User: Which surface does this 66-residue minibinder cover on its target, an RNA polymerase sigma-70 region 2 domain-containing protein from unclassified Acidobacteriota?

Target: MSTPLYKARPDPELVAMCLTGDATAWETLVRRYRRFIYSIPVKFGLQPQDAADIFQTVCVKWIEHLHELRDERKLKPWLFTTTTRQCLTLGLAKQREVGATDEQFEELFGPANDLDEMKISVERQQAIRDSVERLPARCRSLIEMLYLDGSFRTYQEISQIVGMPAASVGPNRARCLEKLKKILQKRGLE

Starting binder: NLYDEIKSQFKSFVKKVLKAIKDLEEDDDLSDEEKKKKKKGYKALLKVFYNMFEEKKKRYFEELEQ

Co-folded model of the target and the binder:
């Protein structure tokens, strides 16, 4: 289990700790990026079993390339590119049955080296996580469970963990999202 | 059932890591020190996925009690 101190650490610090074999730092990074990594196979329409397999493969490759990923701006783009490549490999195998071409590949993902667009997306996603950390603790837990940690809990399960009536989860979700929107607006992010 | 799926996913991950370690040991281009560092990382990752598997297992059996 990651600790509050580990959850607060920026990616470069966690990566440095992972390089020493710190399993808690690894757990923190894996849990931080789980939803992001899983979101990519979903866009490809892949089944949950394929998404789980791709996630596992990406984590193994992450070890192999960890020393190259100390730079704050390299980790998330590398995860995106690596996960996308795994999804495309599966998609191209299916497209062989229907005659896919390189044009379909470029139409889906554009030029492989468009790092500026990846940097903008990475910066926005990091700003969203930072803004969530500024929410009141109950709101932070609610938003994390609903949107960020990749768990698919029911409102009843969430209500037990957060300590509110199940009927209150929806209204509190709406209120917490409005608070998050205000924090993002103050930071100039919408 | 769902528990069988959870076990299968973890076993599949263990197989991936064991293959990665075997490939690492057979890589003549890496120094012994580089192999040691990467193996340590794979072992840490196994611990992470084992903890995640145990978390899913506990959740599954807690749901059975409901």
């Amino acid at each position: 289990m990651s600790t509050p101190l580990y959850k607060a650490r920026p990616d470069p610090e966690l990566v440095a700790m992972c390089l020493t074999g710190d399993a808690t730092a690894w757990e923190t990074l894996v849990r931080r990026y789980r939803r992001f990594i899983y979101s990519i196979p979903v866009k490809f329409g892949l089944q949950p079993q394929d998404a789980a397999d791709i996630f596992q493969t990406v984590c193994v490759k992450w070890i192999e390339h960890l020393h190259e990923l100390r730079d704050e701006r390299k980790l998330k783009p590398w995860l995106f590119t690596t996960t996308t490549r795994q999804c495309l490999t599966l998609g191209l195998a299916k497209q062989r049955e229907v005659g896919a071409t390189d044009e379909q590949f470029e139409e889906l993902f554009g030029p492989a080296n468009d790092l500026d667009e990846m940097k903008i997306s990475v910066e926005r996603q990091q700003a969203i996580r930072d803004s969530v950390e500024r929410l009141p603790a109950r709101c932070r837990s609610l938003i994390e469970m609903l949107y960020l940690d990749g768990s698919f809990r029911t409102y009843q399960e969430i209500s037990q963990i957060v300590g509110m009536p199940a009927a209150s989860v929806g209204p509190n979700r709406a209120r917490c999202l409005e608070k998050l929107k205000k924090i993002l607006q103050k930071r100039g992010l919408e | 059932n769902l528990y069988d799926e959870i076990k299968s996913q973890f076993k599949s991950f263990v197989k991936k890591v064991l293959k990665a370690i075997k490939d690492l040991e057979e890589d003549d281009d890496l120094s012994d020190e580089e192999k040691k560092k990467k193996k340590k990382g794979y072992k840490a990752l196994l611990k992470v996925f084992y903890n995640m598997f145990e978390e899913k297992k506990k959740r599954y059996f807690e749901e059975l009690e409901q």

Reply: The binder's two helices cover a mostly helical face, including the target's hydrophobic Trp26, Phe55, Cys59 and Ile63 and charged Arg31 and Asp53. All structures and outcomes here are computed, not measured.

User: What does a candidate with K40S, G41E, L45N and E63Y do? Binder Lys40 hydrogen-bonds to target Thr20's backbone, Leu45 packs against target Cys59 and Ile63, and the others make little or no contact.

Reply: It ranks far worse, with no reliable pose. Putting polar side chains beside hydrophobic ones may be responsible.

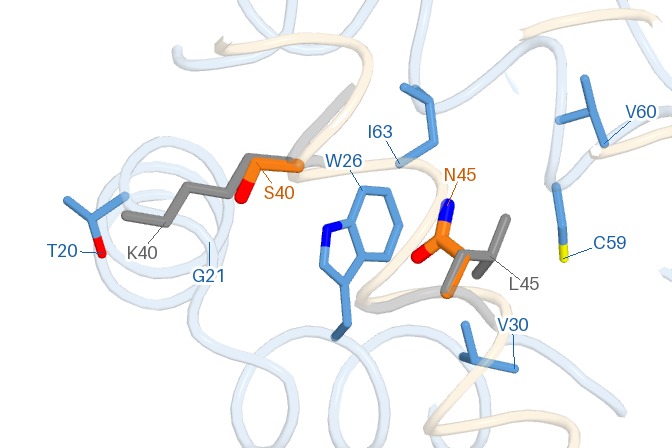
L45N and K40S overlaid on the earlier pose near target Thr20, Cys59 and Ile63, with old side chains gray, new ones orange and target residues blue. In every panel, a dashed line is a polar contact in that particular model; the text counts only contacts that most of the models share.

User: And V48I with F49W? Binder Val48 rests on target Trp26, Glu27 and Val30, and Phe49 on target Phe55, Gln56 and Cys59.

Reply: Predicted affinity decreases sharply. The contacts persist and don't explain the drop, though either larger side chain might fit poorly.

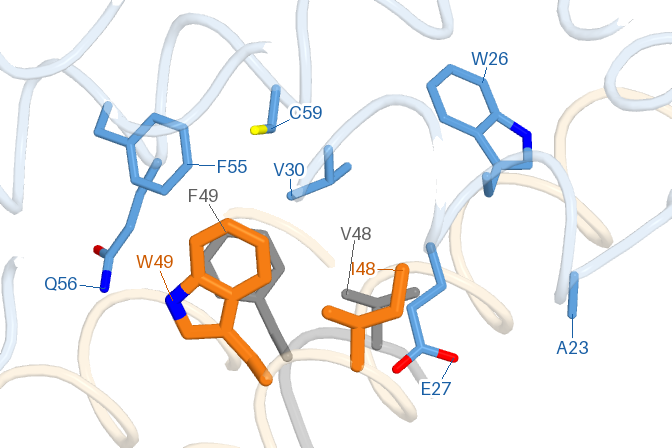
F49W and V48I near target Trp26, Val30 and Phe55.

User: How about K16H, K40Q, V48K and R59W? Besides binder Lys40 and Val48, these replace Lys16, salt-bridged to target Asp53, and Arg59, which has no stable contact.

Reply: The predicted effect is strongly negative, and the pose is uncertain. Burying a charge at position 48 or losing the salt bridge could contribute.

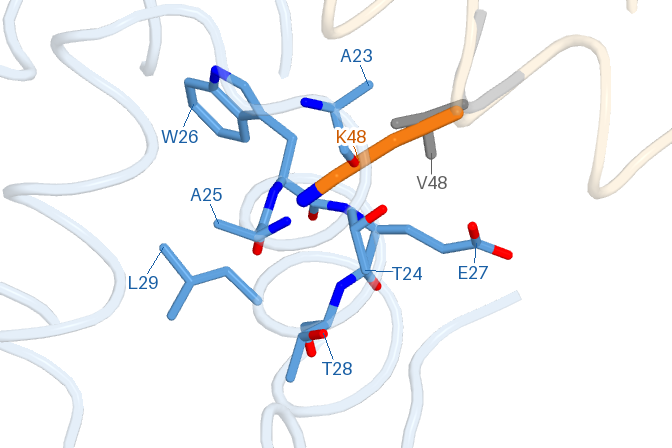
V48K overlaid on the earlier pose near target Trp26 and Glu27.

User: What about Q9N and K37R? Binder Gln9 touches target Ala52 and makes a backbone hydrogen bond with Gln56; Lys37 has no lasting partner.

Reply: This candidate ranks better and becomes the parent sequence. Asn9 keeps the hydrogen bond but leaves target Ala52, while Arg37 grazes target Leu19 and His67. These small changes offer no clear explanation.

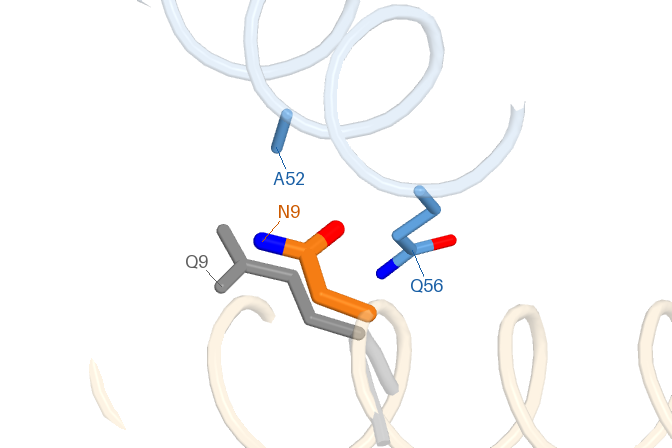
Q9N beside target Ala52 and Gln56.

User: Suppose we add E5Q, S12T, A44H and V48F? Binder Glu5 and Ser12 only brush the target, while Ala44 and Val48 both lie against target Trp26.

Reply: That is predicted to weaken binding greatly. His44 hydrogen-bonds to target Gly21's backbone, but Phe48 trades target Trp26 for Arg31, and binder Glu55 loses its salt bridge to that arginine. The added bulk may shift the helix.

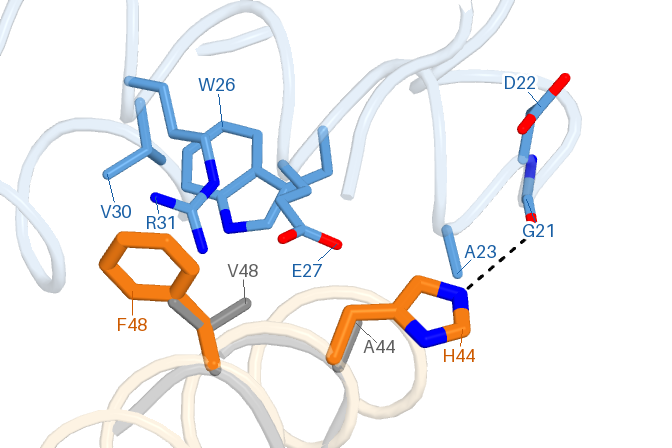
V48F and A44H near target Gly21, Trp26 and Arg31, with the old binder overlaid on the new pose.

User: What happens with L18E and M52F? Binder Leu18 has no regular contact, and Met52 skims target Val30, Arg31 and Phe55.

Reply: Predicted affinity increases, so both swaps carry forward. Phe52 packs against all three, and binder Asn51 gains a hydrogen bond to target Glu27. The ring plausibly fills space better, though Glu18, still without a partner, may contribute.

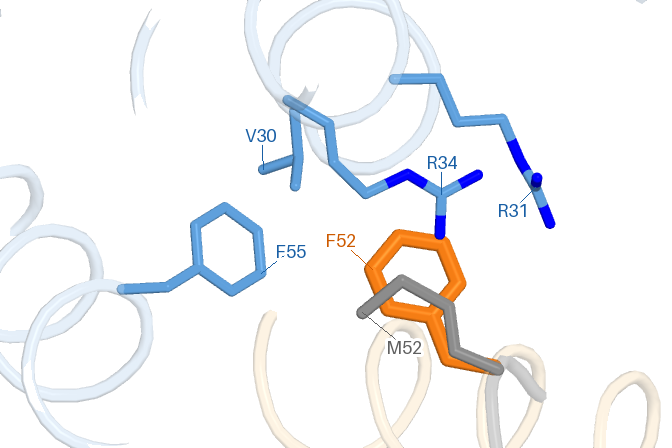
M52F beside target Val30, Arg31 and Phe55.

User: And A44L with N51K? Binder Ala44 sits on target Ala23, and Asn51 has that bond to target Glu27.

Reply: The candidate ranks worse. Lys51 forms a salt bridge with target Glu27 but approaches the positive Arg31, and Leu44 reaches target Gly21. Repulsion or crowding could outweigh these gains.

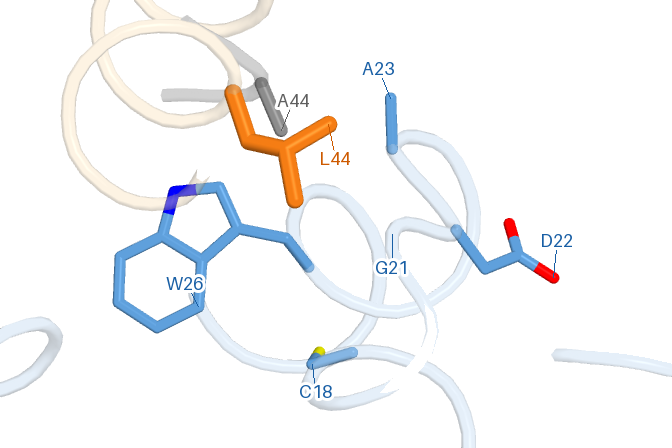
A44L near target Gly21, Ala23 and Trp26.

User: How do E5L and R37G fare? Binder Glu5 now lacks a steady contact, and Arg37 lightly touches target Leu19 and His67.

Reply: Their predicted effect is negative. Leu5 just reaches target Gln49, while Gly37 loses arginine's contacts and may loosen the helix.

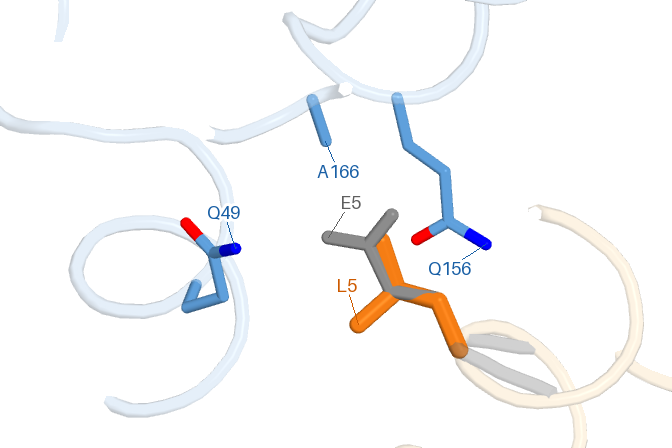
E5L near target Gln49, with the old binder overlaid on the new pose.

User: What about Y42M and F52L? Binder Tyr42 leans on target Ile63, and Phe52 on target Val30, Arg31 and Phe55.

Reply: Predicted affinity decreases. Met42 contacts target Val60, Ile63 and Glu64, but Leu52 makes only glancing contact. Losing either ring could matter.

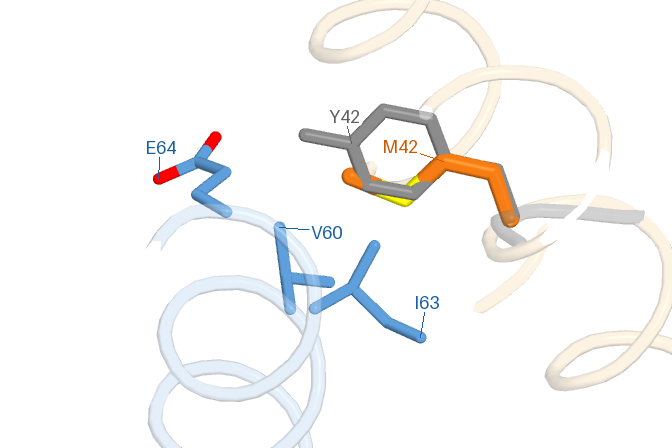
Y42M beside target Val60, Ile63 and Glu64.

User: Consider S12N, K15R, K38R and E63S. Binder Ser12 brushes target Asp53 and Gln56, Lys38 brushes target Ile63 and Glu64, and the others have no consistent partners.

Reply: Together they are predicted to strengthen binding, and all enter the parent sequence. Arg38 packs against target Ile63 and Glu64 and hydrogen-bonds to the latter's backbone, while binder Arg37 bonds to target Ile63's backbone. This anchoring may outweigh contacts lost by binder Lys16 and Lys40, though no swap is isolated.

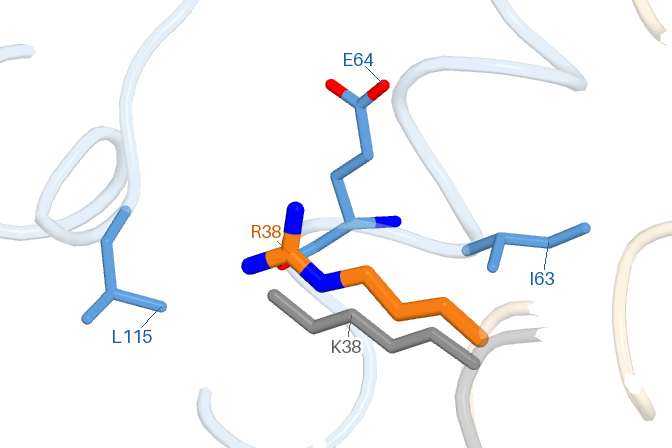
K38R beside target Ile63 and Glu64.

User: What follows from F13T and F52E? Binder Phe13 lies against target Gln56, and Phe52 against target Val30 and Arg31.

Reply: The candidate ranks much worse. Thr13 hydrogen-bonds to target Gln56 and Glu52 forms a salt bridge with target Arg34, but binder Asn51 loses its hydrogen bond. Polar links apparently cannot replace the nonpolar packing.

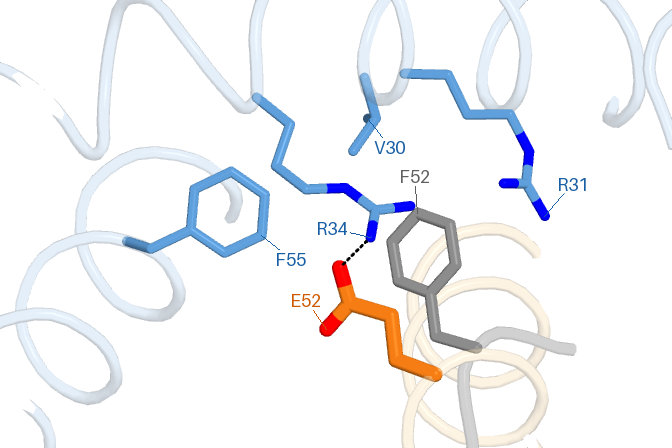
F52E near target Val30, Arg31 and Arg34.

User: And R37L, R38E, Y42R and F49M? Binder Arg37, Arg38 and Tyr42 hold target Ile63 and Glu64, while Phe49 meets target Phe55, Gln56 and Cys59.

Reply: Predicted affinity decreases steeply, and no dependable pose emerges. Several anchors probably go at once, and Glu38 might repel target Glu64.

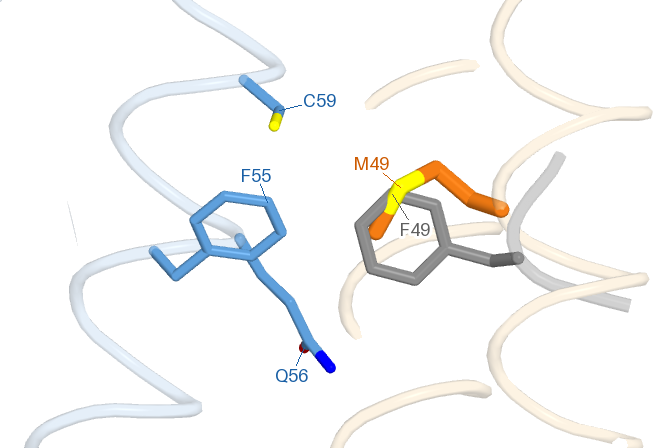
F49M near target Phe55, Gln56 and Cys59.

User: How about A20L, L45F, K47R and N51R? Binder Ala20 grazes target Val60, Leu45 contacts target Trp26, Cys59 and Ile63, Lys47 touches target Ala23, and Asn51 bonds to target Glu27.

Reply: The predicted effect is large and negative. Phe45 keeps leucine's partners, Leu20 reaches target Glu64 and Arg51 pairs with target Glu27, but binder Lys16 loses its salt bridge. Larger side chains may unseat the binder.

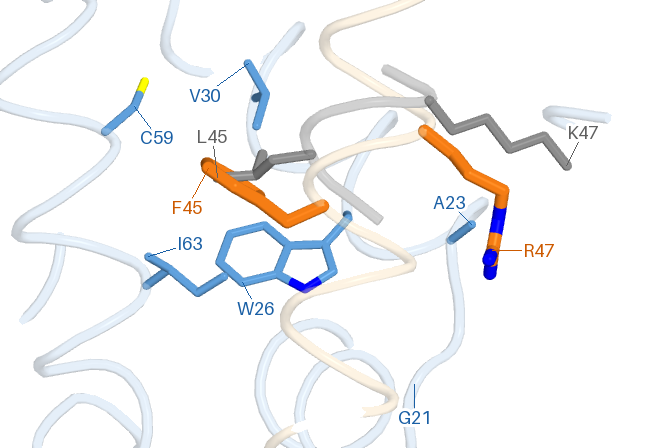
L45F and K47R near target Ala23, Trp26 and Ile63.

User: What do K47L and F52L do? Binder Lys47 rests on target Ala23, and Phe52 on target Val30 and Arg31.

Reply: The candidate ranks about the same, and the parent sequence stays. Both leucines touch only lightly, while binder Val48 gains contact with target Val30, perhaps compensating. Leucine seems tolerable at 52, which casts some suspicion on Y42M earlier.

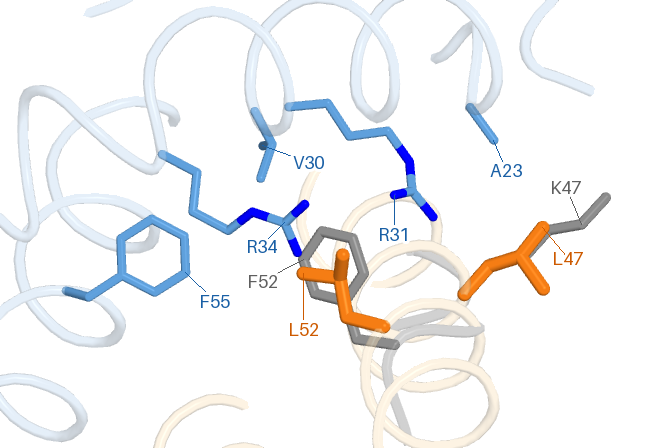
F52L and K47L near target Ala23, Val30 and Arg31.

User: And K16H, K40Y, L45W and E55D? Binder Lys16 and Glu55 form salt bridges with target Asp53 and Arg31, Lys40 skims target Thr20 and Gly21, and Leu45 packs against target Trp26, Cys59 and Ile63.

Reply: They are predicted to weaken binding substantially, leaving no trustworthy pose. Tryptophan may be too large, and both salt bridges are at risk.

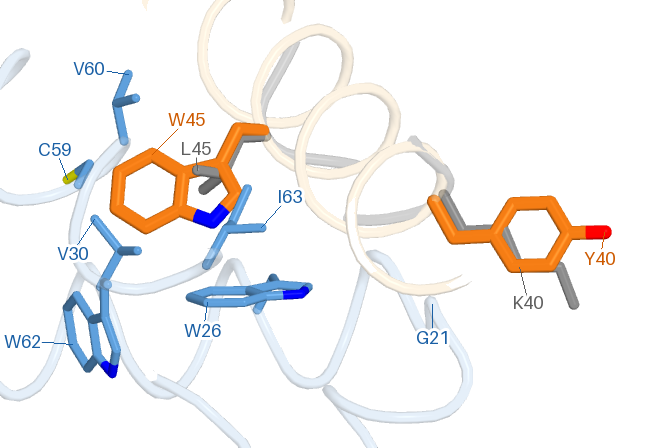
L45W and K40Y overlaid on the earlier pose near target Gly21, Trp26 and Ile63.

User: Which design is best overall?

Reply: The one combining Q9N, S12N, K15R, L18E, K37R, K38R, M52F and E63S ranks far better than the start, with a confidently predicted interface.

Its sequence: NLYDEIKSNFKNFVRKVEKAIKDLEEDDDLSDEEKKRRKKGYKALLKVFYNFFEEKKKRYFESLEQ

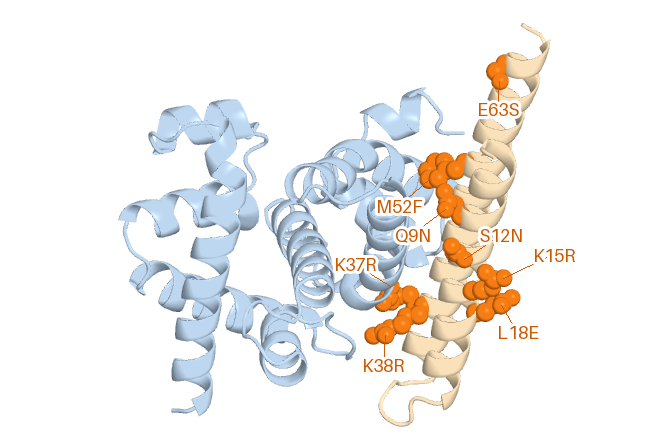
The whole final complex, target pale blue and binder pale orange, with side chains changed from the start as orange spheres.

User: So what does this target want?

Reply: The predictions favor a snug hydrophobic core: binder Ala44, Leu45 and Val48 against target Trp26, Phe49 against target Phe55 and Cys59, and phenylalanine, or perhaps leucine, at 52 by target Val30. Around it, they favor binder Arg37, Arg38 and Tyr42 at target Ile63 and Glu64, Asn9 and Phe13 at target Gln56, and neutral Asn51 at target Glu27. Salt bridges from binder Lys16 to target Asp53 and binder Glu55 to target Arg31 also appear worth keeping.

They disfavor extra bulk at binder positions 44, 45, 48 and 49, polar or charged residues in the core, and a positive charge at 51. Because the swaps always come in groups, each preference remains an inference.